# Changing a minibinder against ribosomal protein L29

A lone tryptophan sits near the C-terminus of 50S ribosomal protein L29 from Thermogemmatispora, the helical target of this 75-residue minibinder.

Target sequence: MYESEIARLRKRLEDEYEAARRGLTGLAAGAAQHRFITARIRNMERCHKRLAQLVGEERATAIALEVWRAR

Starting binder: NPLIDEMDEVAAKLEEAIKTIPESEKPLYEQVFNVLKKEINEAKAAPKVTPEQQVQLVSIGWQARVAIEDAEANQ

Predicted complex (target, then binder):
Amino acid sequence: MYESEIARLRKRLEDEYEAARRGLTGLAAGAAQHRFITARIRNMERCHKRLAQLVGEERATAIALEVWRAR
Amino acid sequence: NPLIDEMDEVAAKLEEAIKTIPESEKPLYEQVFNVLKKEINEAKAAPKVTPEQQVQLVSIGWQARVAIEDAEANQ
Repeated sequence: MYESEIARLRKRLEDEYEAARRGLTGLAAGAAQHRFITARIRNMERCHKRLAQLVGEERATAIALEVWRAR
Repeated sequence: NPLIDEMDEVAAKLEEAIKTIPESEKPLYEQVFNVLKKEINEAKAAPKVTPEQQVQLVSIGWQARVAIEDAEANQ
């Protein structure tokens, strides 16, 4: 069981809200904003894929939804 | 899928929040709104919402919540 890595990856998912808060509203309009938005999505996808390798896709998706609903 | 319903609600709230902010500030919020709507529409068009689409929706949904909170703080 990779409990510490799972906890780290869950924390990374939780941190995506704070990442958006820090960077979304401080950017100039245009391509930089779009790249920021897309980068947040890609980071969530990478984290989800790593979680899925450890706990399976169903559980990894449930974790992401749990984090979403907790906010 | 309940997540799509949740994201439709977020999209509606963001659309309303955009009406309350100065025109010069709207482009940031509209860009987030447009990405959110695109992801919602893609998920609705699929016969089954995939795990990947759900994760994409969570990410853009959080960005939309941030945008709503920012717009509401300016009221």

The structures here are computed rather than measured, so every effect on binding is a prediction. Each round makes one change to the parent, the best binder so far.

## Round 1: G61Y

Q: What happens when Gly61, in binder helix 3, becomes tyrosine?

A: The change is predicted to be severely damaging. Glycine only grazes target Trp68, and with tyrosine the model finds no reliable placement for the binder. There may be no room for a ring.

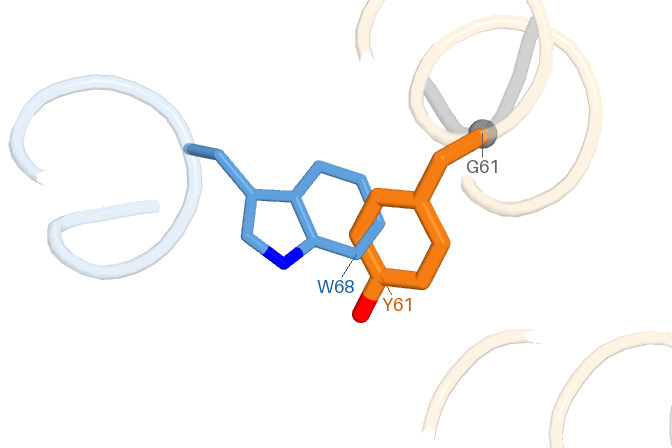
G61Y overlaid on the parent's pose near target Trp68, with the old side chain gray, the new orange and target residues blue. Only one of the repeated predictions is pictured each time, with dashes for its possible hydrogen bonds; the text follows the consensus of the predictions, so the two can differ.

## Round 2: R65L

Q: How does leucine fare in place of Arg65 in helix 3?

A: A much weaker binder is expected. Arginine lies against target Trp68 and hydrogen-bonds to its backbone. Leucine's side chain cannot make that bond, perhaps explaining why no convincing complex emerges.

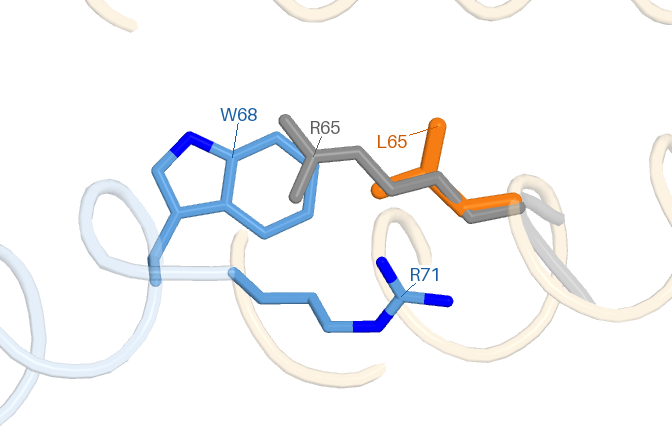
R65L overlaid on the parent's pose, with target Trp68 and Arg71.

## Round 3: Q63M

Q: What does methionine do in place of Gln63 in helix 3?

A: It is computed to be highly unfavorable. Methionine keeps glutamine's packing against target Ile37 and Arg40 and adds Ala20, but loses the hydrogen bond to the Ile37 backbone. Binder helix 2 also rearranges its contacts. Extra packing apparently cannot replace the bond.

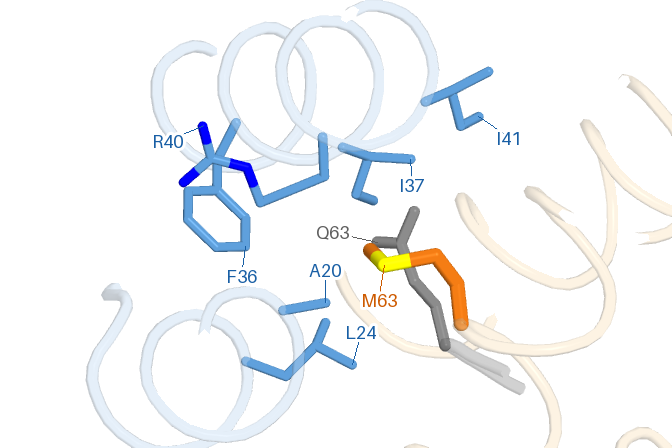
Q63M with target Ala20, Ile37 and Arg40.

## Round 4: E6K

Q: What follows from reversing the charge of Glu6 in helix 1?

A: Binding becomes far less likely, by the model. Glutamate hydrogen-bonds to target Trp68 and forms a salt bridge with target Arg69. The lysine variant has no dependable pose, plausibly because attraction turns into repulsion.

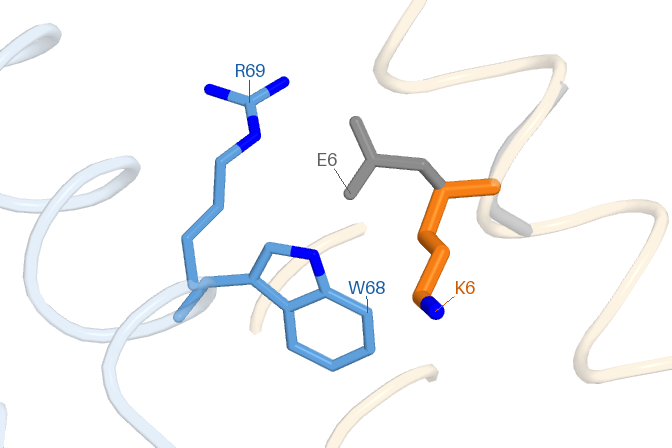
E6K overlaid on the parent's pose, with target Trp68 and Arg69.

## Round 5: V58I

Q: How does isoleucine compare with Val58 in helix 3?

A: It is predicted to be tolerated, without displacing the parent. Valine touches target Met44 and Trp68. The larger isoleucine also reaches Ala64 and Leu65, to no evident benefit.

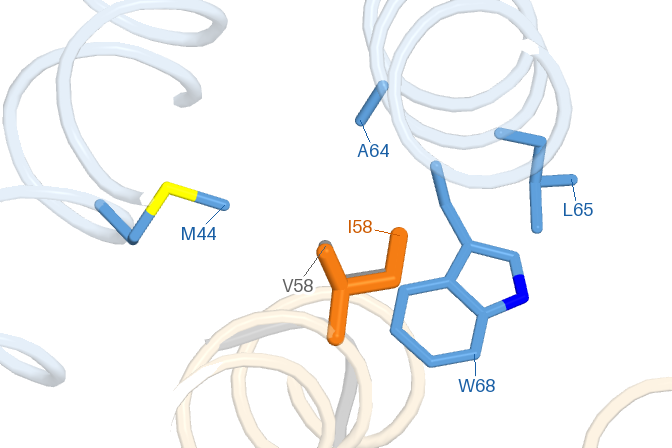
V58I with target Met44, Ala64, Leu65 and Trp68.

## Round 6: E52M

Q: What if Glu52, early in helix 3, becomes methionine?

A: This is predicted to be advantageous and is carried forward. Glutamate sits near the like charge of target Glu57, whereas neutral methionine rests against target Glu45 and Lys49. Relief of repulsion and new packing may both contribute.

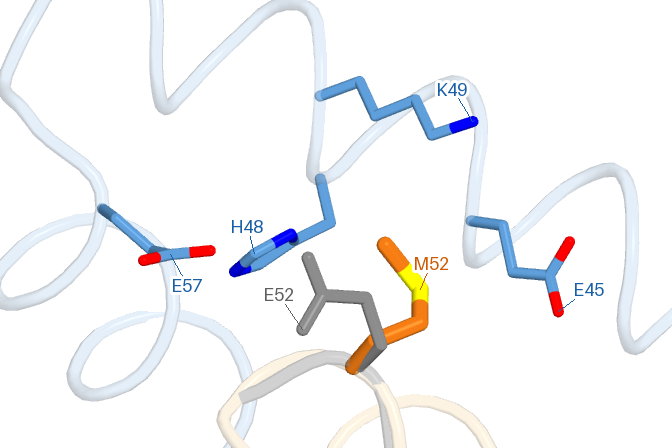
E52M with target Glu45, Lys49 and Glu57.

## Round 7: V55H

Q: What is the effect of histidine in place of Val55 in helix 3?

A: The variant is expected to be a far weaker binder. Valine contacts target Met44 and His48. Histidine hydrogen-bonds to His48 but leaves Met44, and binder helix 2 loses contacts too. A compact nonpolar group seems to fit better.

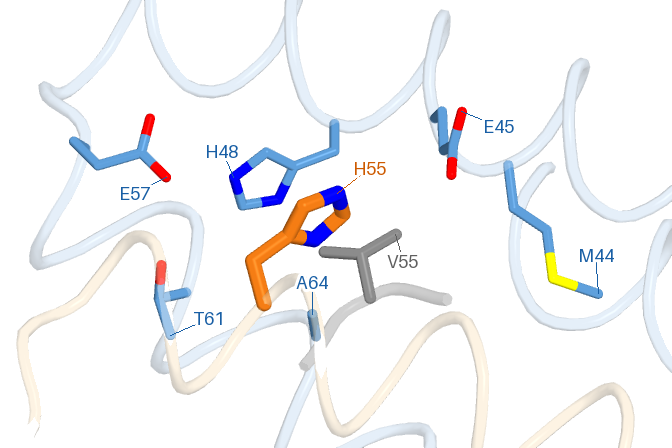
V55H with target Met44 and His48.

## Round 8: S59D

Q: How does aspartate fare in place of Ser59, midway along helix 3?

A: It is computed to be strongly unfavorable. Serine nestles against target Ile41 and Met44 and hydrogen-bonds to the backbone of Arg40 and Ile41. Aspartate yields no trustworthy pose, probably because it crowds a charge into this spot and lacks serine's hydrogen-bond donor.

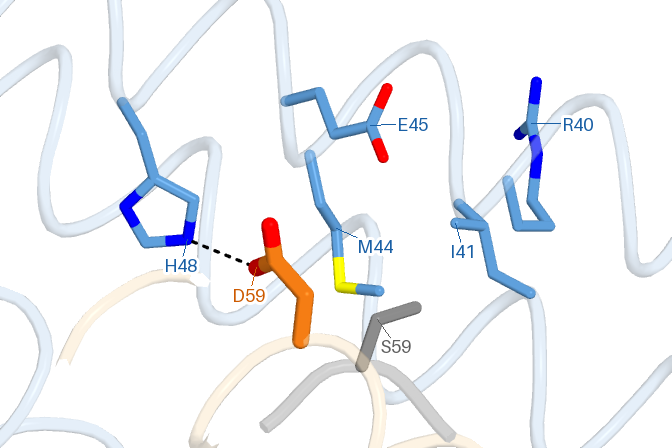
S59D overlaid on the parent's pose, with target Arg40, Ile41 and Met44.

## Round 9: W62S

Q: What happens when Trp62 in helix 3 becomes serine?

A: The design is less likely to bind, by the model. Tryptophan spans target Leu13, Glu16, Tyr17, Met44, Val67 and Trp68. Serine reaches only Tyr17, presumably leaving this largely nonpolar pocket underfilled.

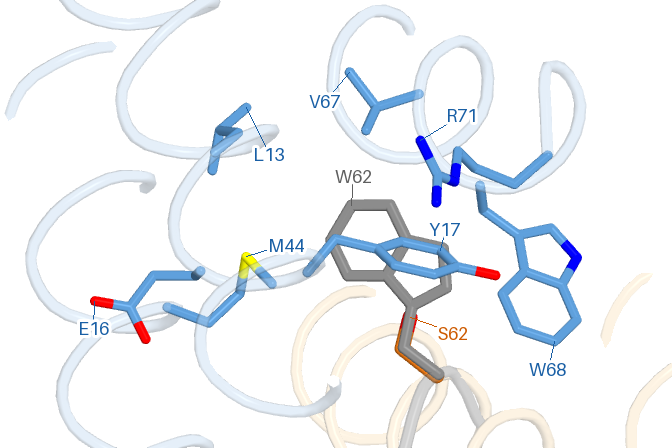
W62S with target Leu13, Tyr17, Met44, Val67 and Trp68.

## Round 10: A67V

Q: What does valine do in place of binder Ala67, late in helix 3?

A: The change is computed to be neutral, and the parent stays. Like alanine, valine merely brushes target Leu24.

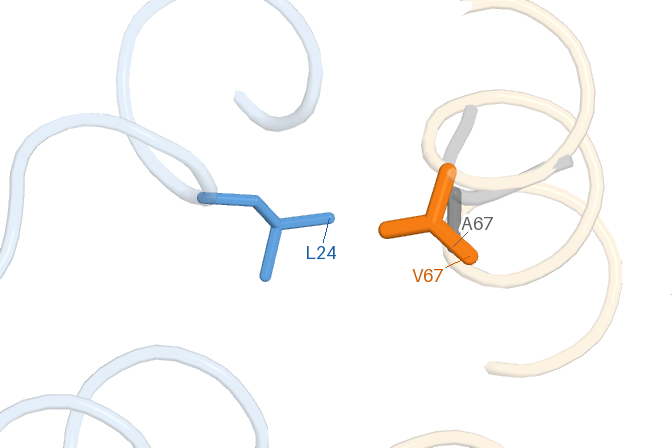
A67V with target Leu24.

## Round 11: A67R

Q: How does arginine fare at the same position?

A: It is predicted to be very damaging. Arginine hydrogen-bonds to target His34 and Thr38, away from Leu24, and the binder shifts, losing bonds to target Gly30 and Gln33. The new bonds may come at the expense of the overall fit.

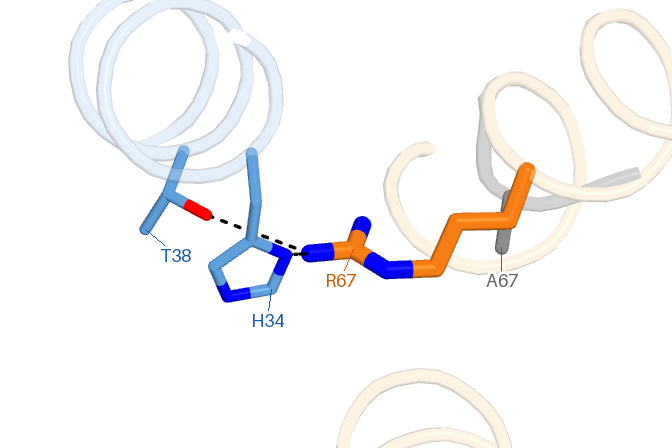
A67R with target His34 and Thr38, the parent overlaid on the new pose.

## Round 12: A67L

Q: What if binder Ala67 becomes leucine?

A: A stronger binder is expected, and it becomes the parent. Leucine packs against target Leu24, as binder Leu28 and Gln63 now do, although hydrogen bonds to target Gly30 and Gln33 disappear. It seems to supply the nonpolar reach that alanine and valine lack, without the shift seen with arginine.

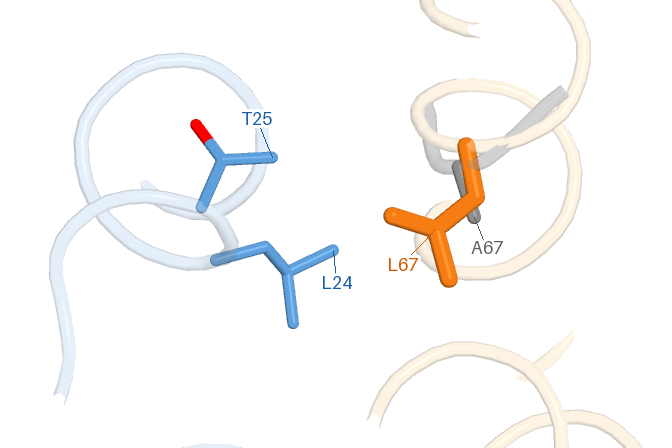
A67L with target Leu24 and Thr25.

## Round 13: Q56V

Q: How does valine compare with Gln56 in helix 3?

A: Binding is about equally likely, by the model, so glutamine stays. Both touch target Ile41 and Glu45. Only glutamine hydrogen-bonds to Glu45, which suggests that this bond is dispensable.

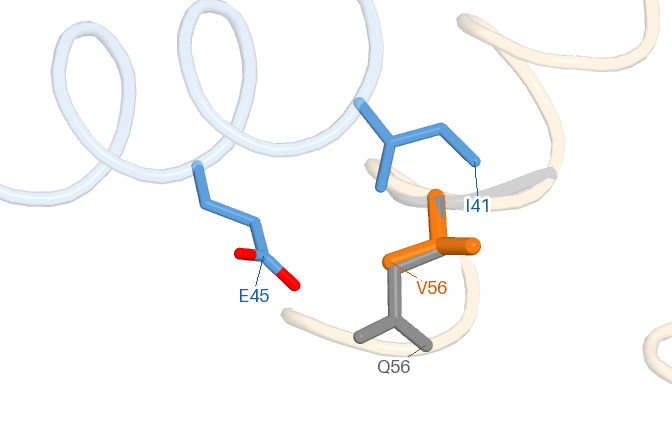
Q56V with target Ile41 and Glu45.

## Round 14: V10E

Q: What follows when Val10 in helix 1 becomes glutamate?

A: The charge is predicted to be tolerated, but is not kept. Either side chain leans on target Trp68, glutamate perhaps through its nonpolar stem.

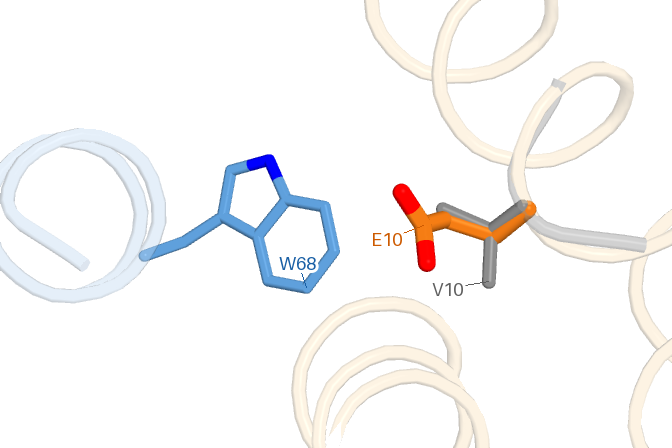
V10E with target Trp68.

## Round 15: W62M

Q: What does methionine do in place of binder Trp62?

A: It is computed to be favorable and joins the parent. Methionine retains target Tyr17, Met44, Val67 and Trp68 while giving up Leu13, Glu16 and Arg71. Contacts alone do not explain the gain. A flexible chain may fit more comfortably than tryptophan while filling space that serine cannot.

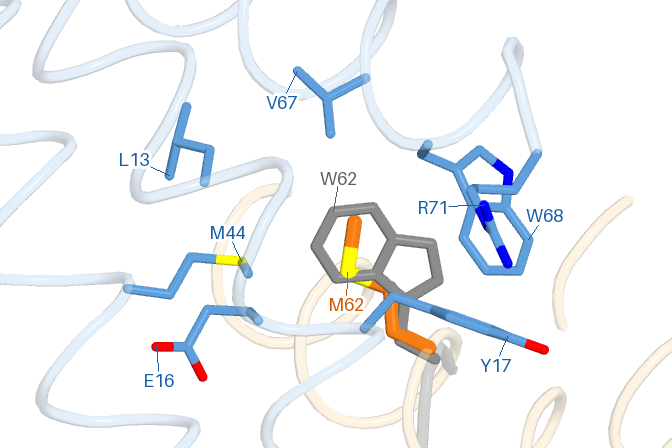
W62M with target Tyr17, Met44, Val67 and Trp68.

## Round 16: Q63Y

Q: What happens when binder Gln63 becomes tyrosine?

A: A much weaker binder is expected. Tyrosine keeps target Ile37 and Arg40 and adds Ala20 and Leu24, but binder Val32, Met52 and Val55 each lose packing. As with methionine here, the bond to the Ile37 backbone vanishes, a plausible shared cause.

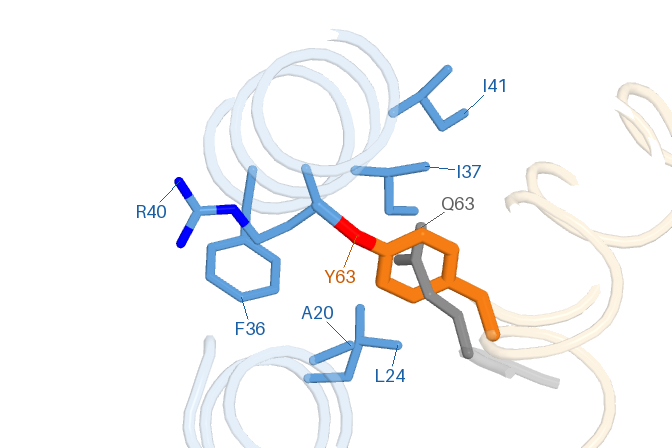
Q63Y with target Ala20, Leu24, Ile37 and Arg40.

## The resulting design: E52M/W62M/A67L

The best design of the series is expected to be a far stronger binder than the start.

Final binder: NPLIDEMDEVAAKLEEAIKTIPESEKPLYEQVFNVLKKEINEAKAAPKVTPMQQVQLVSIGMQARVLIEDAEANQ

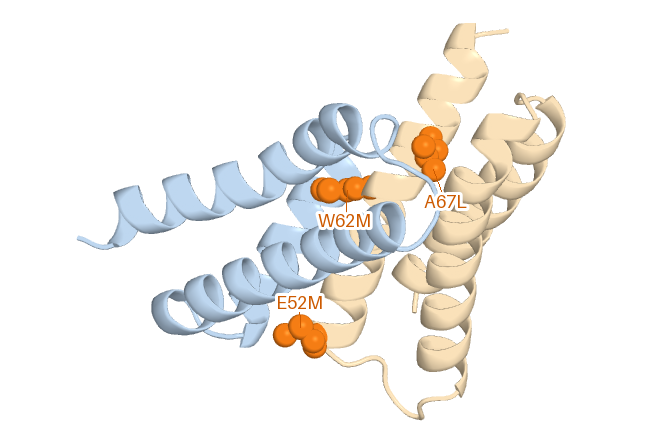
The final complex, with the target pale blue, the binder pale orange and the E52M/W62M/A67L side chains as orange spheres.

## What this target wants

The predictions favor an interface carried by binder helix 3, with nonpolar side chains of suitable size: methionine at 52 and 62, valine at 55, valine or isoleucine at 58, and leucine at 67. They also favor keeping binder Ser59, Gln63 and Arg65, which hydrogen-bond to the target's backbone, and Glu6 of helix 1, which engages target Trp68 and Arg69. Binder positions 10 and 56 appear more forgiving.

By the model, a binder should avoid a bulky ring at 61, a small polar residue at 62, histidine at 55, negative charge at 52 or 59, and positive charge at 6 or 67. At 63 and 65, the predictions favor a hydrogen bond to the target's backbone over a more nonpolar side chain.